The binder covers a patch of the Rhodococcus HutD family protein where several strands meet their adjoining loops, a surface that mixes aromatic and aliphatic side chains with charged groups and exposed backbone. The binder is a 69-residue miniprotein that reaches this patch mainly through its helix and C-terminal tail.

Target sequence: MTTGREARIVRRSDRRTIPWANGAGTTAEIAAGAASRWRFSVATLEASSTFSPFPDIDRIFTVIGDHPVSLDFGGVHTLIPRLSPTAFAGERSPDCVAEGPTEAFNVMVHRSTTAASVDIVDIGAAQDVTADGRLAVLVLVLGGRLTTDLGPVDPGDCLLVERGSVRLSGQASVVVAKILART

Starting binder, the first lead: NDEDYVEVEALIEKDEDGEFEIVELRMAEQLDEWAVRLAIYNLLDKYPEEFSDGERLYLSMDKERLTSQ

Backbone model:
């Protein structure tokens, strides 16, 4: 019974891409919550640039493309390897240097109302993805393929569950991101 | 410098709980809508007594504060 379930596949091909004002990349929104309390997005990073500040936001930045980046926080250079979720306050505006074109998965949450987690996971057995009191659970396929009753989830596609559960099967490496309300 | 700014128009209303919602949003250029909404909601939260139910806001916003990465 799927009555009352809120879940969908967000296809890579259906995402709207917004170029950055500085021309150094783009953002494609995957999903967002009411009142800008949270967002999942993928950025393409074409050239070095400075991150915009986002007041009152906590963010988790994860390189999912082919090249790592370096973030410069006030003169402190930090290498961000592929598939290493990295949390920092949205007020910070690091300079970002990429060795070549790459992509990053971003989770942004309004810290006063919302928290997030990001994990990199290998899927090899059937399992359920359930909201279970969370505002959203996202599964982004990095490689391989998952099958659901909503259809396949191919590399770059996301399964988003906001209410209820979706059973998935197949073999894939994925990002799992979760949004939780603060109490 | 006018090139660094974009004009944004928002209609705000109060819901049943007295919280402001943006019910219409118009932007002069294609922008990151989430970032624009965030900026407006933060303004409404900080200065709630400066705004009214049903008010149309006209804002000039710094484009570099609205770019996502």
């Amino acid at each position: 019974m799927t009555t009352g379930r809120e879940a969908r596949i967000v296809r890579r091909s259906d995402r709207r891409t917004i170029p950055w004002a500085n021309g150094a990349g783009t953002t494609a929104e995957i999903a967002a919550g009411a009142a800008s309390r949270w967002r999942f997005s993928v950025a393409t990073l074409e050239a070095s640039s400075t991150f915009s500040p986002f007041p009152d936001i906590d963010r988790i930045f994860t390189v999912i493309g082919d090249h790592p980046v370096s973030l410069d926080f006030g003169g402190v250079h930090t290498l961000i390897p592929r598939l290493s979720p990295t949390a920092f306050a949205g007020e910070r505006s690091p300079d970002c240097v990429a060795e070549g074109p790459t992509e990053a998965f971003n989770v942004m949450v309004h810290r006063s109302t919302t928290a997030a987690s990001v994990d990199i996971v290998d899927i090899g057995a059937a399992q359920d993805v359930t909201a279970d009191g969370r505002l959203a659970v996202l599964v982004l396929v990095l490689g391989g393929r998952l099958t659901t009753d909503l259809g396949p989830v191919d590399p770059g596609d996301c399964l988003l569950v906001e209410r209820g559960s979706v059973r998935l099967s197949g073999q894939a490496s994925v990002v799992v991101a979760k949004i939780l309300a603060r109490t | 410098n006018d090139e660094d700014y974009v004009e944004v128009e928002a209609l705000i209303e109060k819901d049943e709980d007295g919280e402001f919602e943006i019910v219409e949003l118009r932007m002069a250029e294609q922008l990151d809508e989430w970032a624009v909404r965030l900026a407006i909601y933060n303004l409404l939260d900080k200065y709630p007594e400066e705004f009214s139910d049903g008010e149309r806001l006209y804002l000039s916003m710094d484009k570099e504060r609205l770019t996502s990465q």

All structures here are computed, and each mutation's effect is inferred from a prediction of the interface rather than measured.

## Variant 1

What does S60T do to the starting design? It is predicted to leave the stability of the complex about the same. Position 60 lies in the binder's third strand, where neither serine nor threonine makes steady contact with the target. The starting design remains the current lead.

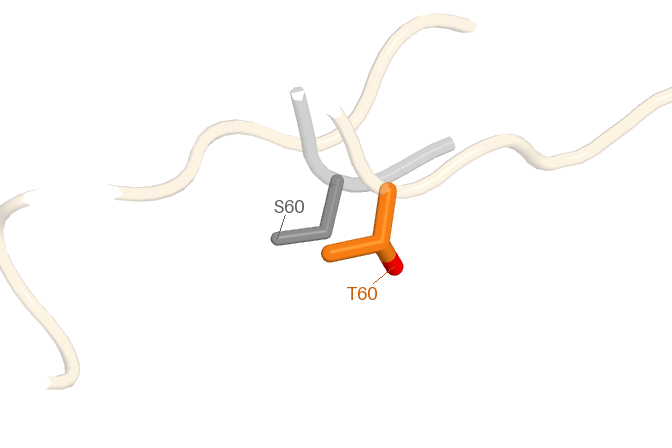
Binder mutation S60T, with no target residue near enough to draw; close-ups show old side chains in gray, new ones in orange and target residues in blue. The close-ups each come from a single predicted structure, whose polar contacts are dashed; the text counts only contacts that most of the models share.

## Variant 2

How do D32Q, W34S, S68F and Q69Y fare together? They are predicted to destabilize the complex severely, and no reliable binding arrangement emerges. In the current lead, binder D32 forms a salt bridge with target R39, W34 nestles among several target side chains, and tail residues S68 and Q69 make hydrogen bonds. Losing the large tryptophan ring is a plausible cause, but these four mutations cannot be separated.

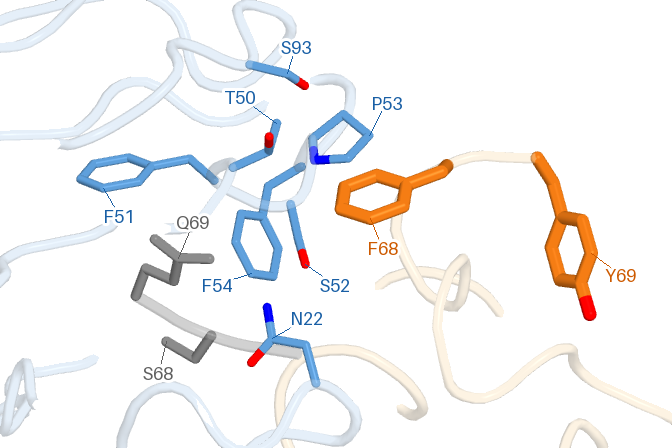
Q69Y and S68F, overlaid on the current lead's pose, near target N22, F51, S52 and F54.

## Variant 3

What follows from D32Y, A35M, T67I and Q69R? A large destabilization is predicted, with the binder's placement left uncertain. The variant removes binder D32's charge, enlarges helix residue A35 beside target F54, and replaces the polar groups with which T67 and Q69 reach target backbone. Crowding or lost polar contacts could be responsible.

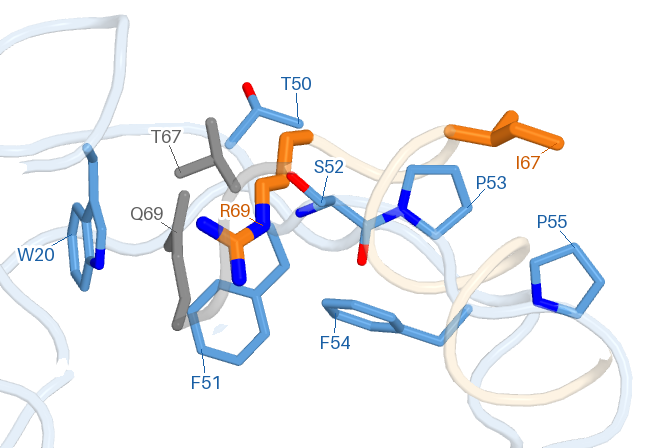
Q69R and T67I, superimposed on the current lead's pose, with target W20, F51, S52 and F54.

## Variant 4

Does R37K make a difference? The complex is predicted to be about as stable as before. Arginine and lysine at this binder helix position both just graze target S36, and the swap preserves the positive charge. The current lead stays.

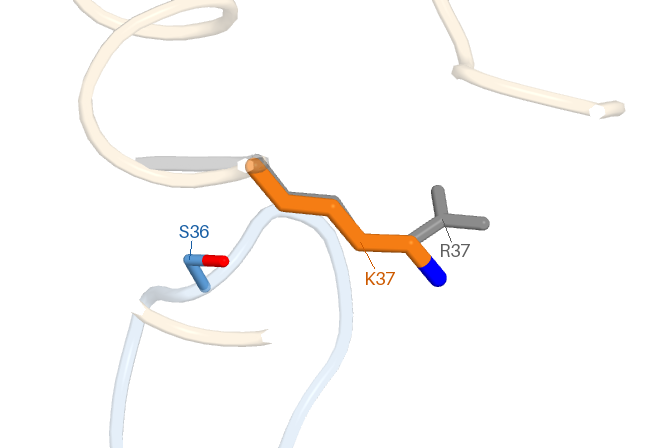
Binder mutation R37K beside target S36.

## Variant 5

What is the effect of W34P? This single mutation is predicted to destabilize the complex greatly, leaving no dependable pose. Binder W34 rests against target S36, W38, R39, F54, I57 and M108, and hydrogen-bonds to the backbone of target W38. Proline can neither fill that largely hydrophobic pocket nor donate a hydrogen bond. It may also alter the helix, so the loss need not come from packing alone.

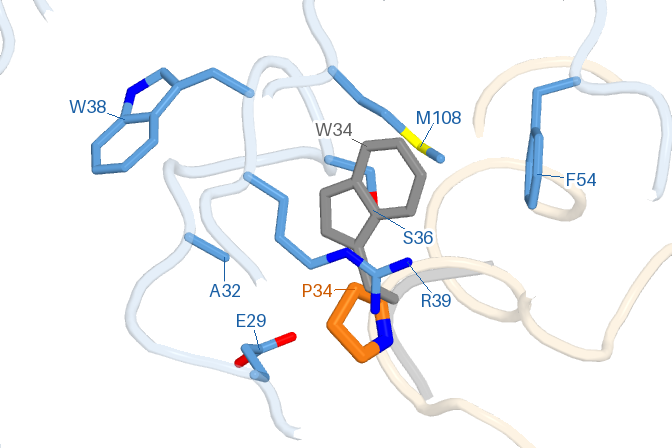
W34P, placed on the current lead's pose, among target S36, W38, R39, F54 and M108.

## Variant 6

How does the complex respond to N42S? Its predicted stability hardly moves. In the binder helix, N42 hydrogen-bonds to target H110 and the backbone of target P55, whereas the shorter serine only brushes target D56. Those bonds seem dispensable, although a new backbone bond between binder Q69 and target S52 may compensate. Serine is not kept.

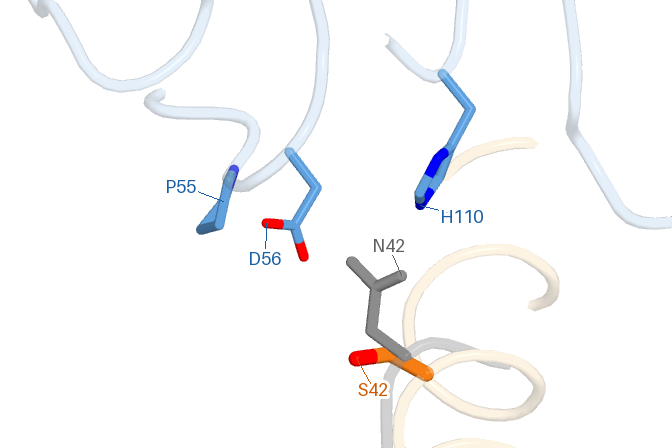
N42S near target P55, D56 and H110.

## Variant 7

What happens with L31F, R65W, T67V and Q69W? The set is predicted to destabilize the complex. Binder loop residue 31 still only skims target I18. In the tail, W65 lies against target P53, V67 against W20 and A21, and W69 against W20, F51 and F61. However, the hydrogen bonds from binder T67 to target A21 and from Q69 to target S49, T50 and R59 disappear. The added hydrophobic contact may not repay these polar losses.

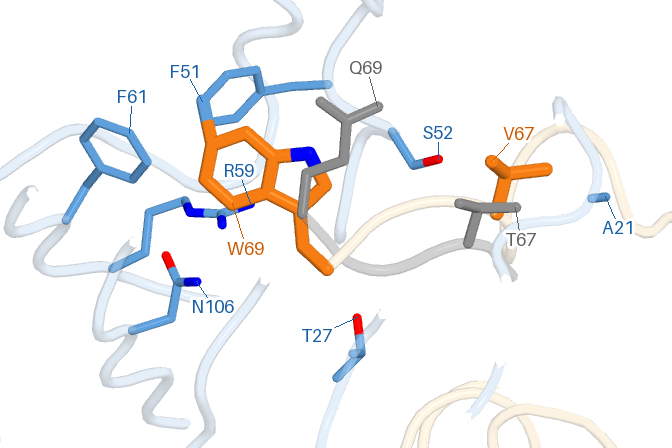
Q69W and T67V with target A21, F51, S52, R59 and F61.

## Variant 8

Where do D32G, K63R, E64L and R65Q take the design? They are predicted to destabilize the complex sharply. Glycine at binder position 32 gives up the salt bridge to target R39, though it also ends a close approach to the negative target E29. Binder L64 loses the backbone bond to target S52, while positions 63 and 65 make little contact before or after. The whole binder shifts, perhaps through the lost charge pair or a looser loop.

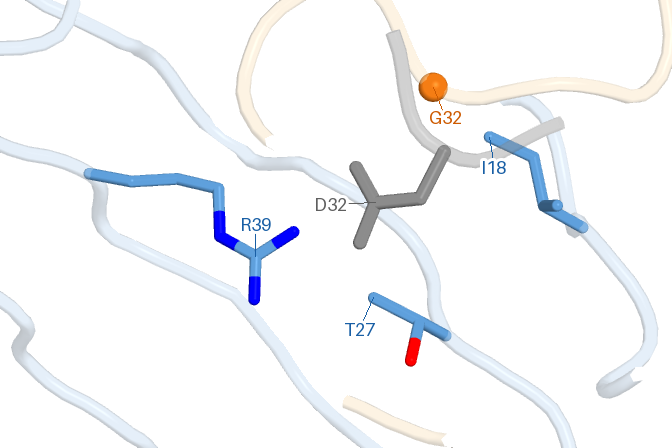
D32G with target I18, T27 and R39.

## Variant 9

What does S68D do? It is predicted neither to stabilize nor to destabilize the complex appreciably. Binder S68 hydrogen-bonds with target W20, T27 and R39, while aspartate makes only glancing contact with target W20, S52 and F54. Neighboring tail contacts also vanish, so the contacts alone do not explain the tolerance. The current lead is unchanged.

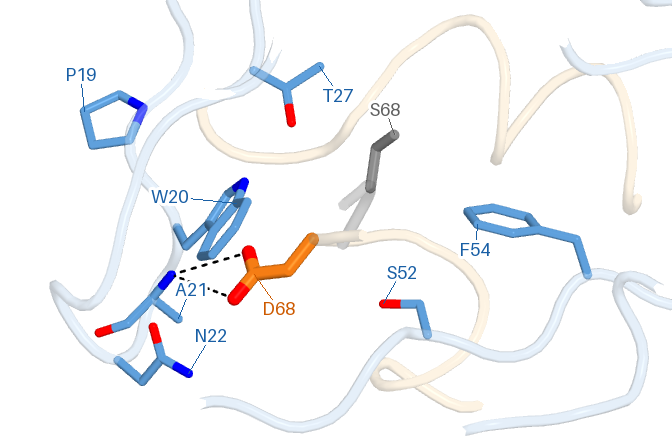
S68D near target W20, T27, S52 and F54.

## Variant 10

How does N42I compare with the current lead? Predicted stability is essentially level. Isoleucine trades the binder asparagine's two hydrogen bonds for nonpolar contact with target P55. Together with N42S, this suggests that the position accepts quite different chemistries. Asparagine stays.

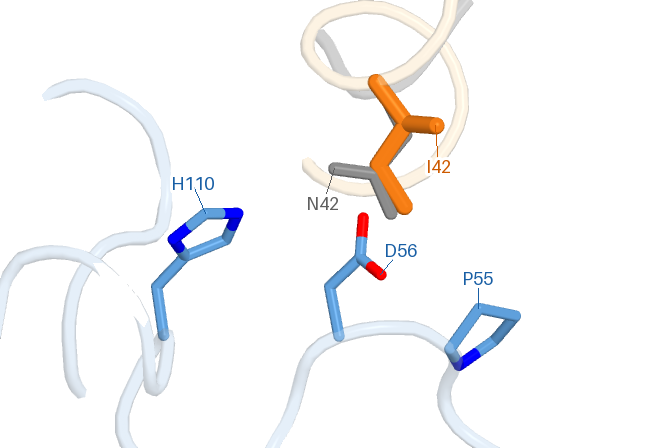
N42I beside target P55, D56 and H110.

## Variant 11

What comes of M27N, E33Q, K46E and S60T? Together they are predicted to stabilize the complex, and all four pass into the current lead. None touches the target steadily, before or after: binder position 27 is in a loop, 33 and 46 are in the helix, and 60 is in a strand. The tail readjusts, with backbone bonds to target S52 moving from binder E64 and T67 to R65, and the bond to target W20 moving from binder S68 to T67.

An indirect effect on the binder's shape or charge distribution is plausible. S60T alone made little difference, and the other three are not tested separately.

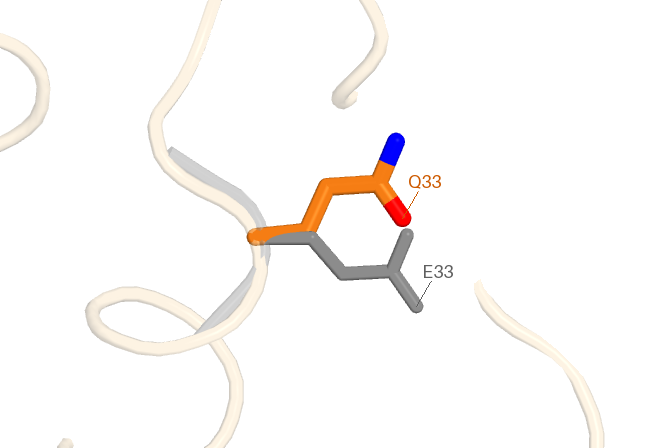
Binder mutation E33Q, with no target residue within drawing range.

## Variant 12

What do E29D, Q30F, Y41F and S68Y do to this lead? The prediction is that they destabilize the complex. In the binder loop, D29 gains a backbone bond to target R16 and F30 stays peripheral, while helix residue F41 keeps tyrosine's contact with target A35. Binder Y68 spreads over target W20, A21, N22 and F51, but binder T67 loses its bond to A21 and Q69 leaves W20. The bulky ring may displace its neighbors, though the other mutations could contribute.

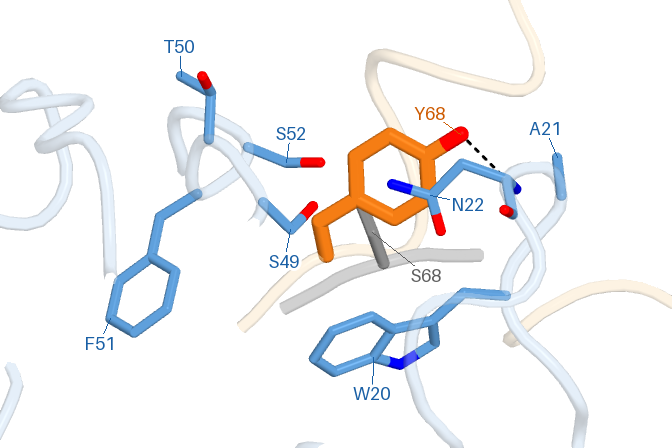
S68Y among target W20, A21, N22, F51 and S52.

## Variant 13

What is the result of L66Y? This mutation is predicted to stabilize the complex and joins the current lead. Neither leucine nor tyrosine at this tail position contacts the target steadily. Nearby, binder E64 gains a hydrogen bond to target N22, T67 gains a backbone bond to target T27, and Q69 settles against target A43, while S68 loses one bond to target S52. Tyrosine may help by favoring a tail shape that seats these neighbors better.

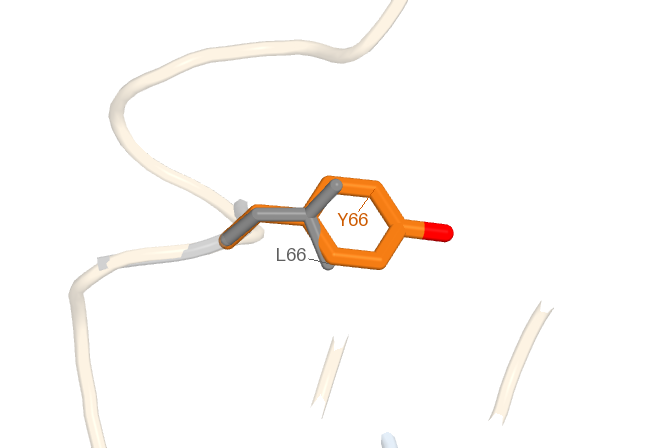
Binder mutation L66Y, with no target residue close enough to show.

## Variant 14

Does Q30K change the picture? No meaningful change in stability is predicted. Glutamine and lysine in this binder loop both lie at the fringe of target I18, and the new charge finds no partner on the target. Binder E29 gains a backbone bond to target R16 without evident benefit, and the current lead stands.

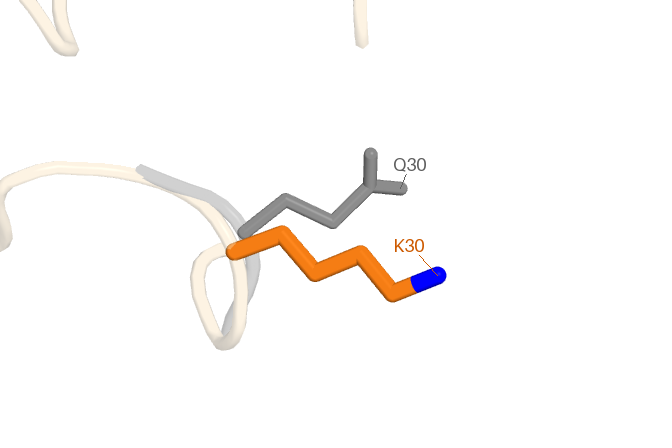
Binder mutation Q30K, shown without target residues because none is near enough.

## Variant 15

How do L31R, L38I, S68D and Q69V perform? They are predicted to destabilize the complex heavily. The binder shifts, and its R31 now meets target A21. In the helix, L38 contacts target S36, F54 and I57, but isoleucine retains only I57. Binder V69 keeps contact with target W20 and F51 but loses A43 and the backbone bond with S52. Binder D68 pairs with target R39, while D32 loses that salt bridge. Since S68D alone was tolerated in the starting design, the other mutations or their combination are likelier causes.

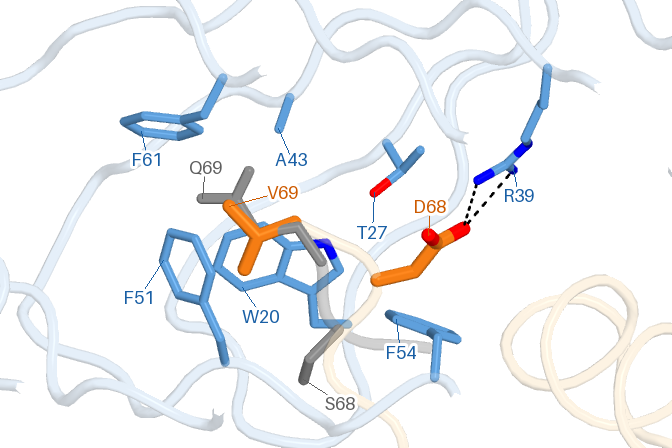
Q69V and S68D with target W20, T27, R39, A43 and F51.

## Variant 16

What does E64Q bring? The complex is predicted to remain similarly stable. Both glutamate and glutamine at this binder tail position touch and hydrogen-bond to target N22, glutamine through the target's backbone. The negative charge therefore seems unnecessary, and the current lead is retained.

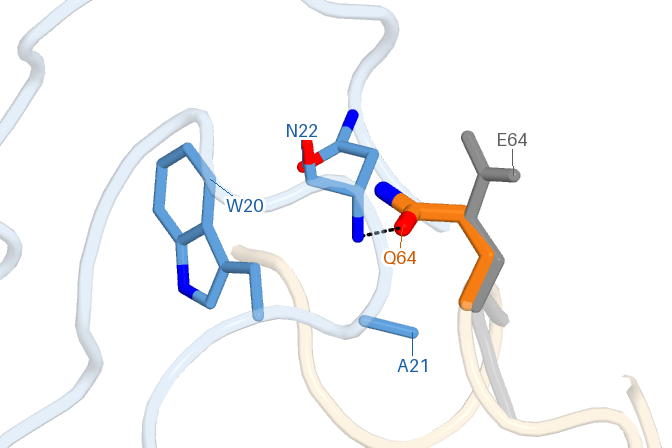
E64Q near target W20, A21 and N22.

## The overall best design

Variant 13 is the best design, carrying M27N, E33Q, K46E, S60T and L66Y. It is predicted to form a much more stable complex than the starting binder, with a confidently modelled interface.

Final sequence: NDEDYVEVEALIEKDEDGEFEIVELRNAEQLDQWAVRLAIYNLLDEYPEEFSDGERLYLTMDKERYTSQ

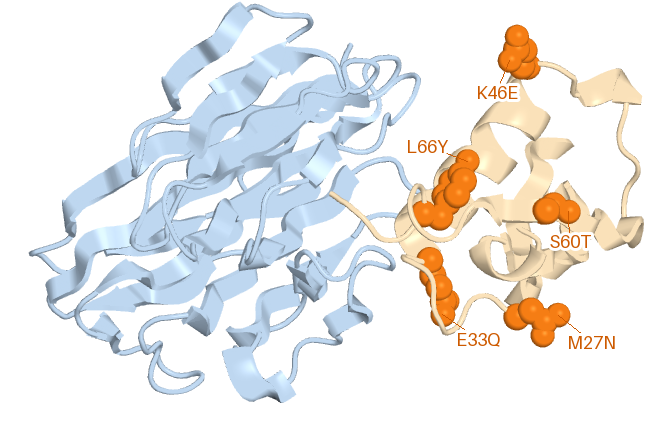
The final complex, with the target in pale blue, the binder in pale orange and side chains that differ from the start as orange spheres.

## What this target wants

The predictions favor a large aromatic at binder position 34, where tryptophan fills the pocket around target W38, F54, I57 and M108, with leucine at 38 beside it. They also favor an acid at binder position 32 facing target R39. Of these three positions, only 34 is tested alone.

The binder's tail appears best served by polar residues that both pack and hydrogen-bond: T67 against target W20, a small side chain at 68, and Q69 among target W20, A43 and F51. Binder positions 30, 37, 42 and 64 tolerate the single substitutions tried. The predicted gains all come from residues without steady target contact, most clearly tyrosine at 66, so supporting positions deserve attention too.

The predictions argue against proline at 34 and, less directly, against removing the acid at 32 or replacing the polar residues at 67 to 69 with hydrophobic ones, changes seen only in groups that destabilize the modelled complex.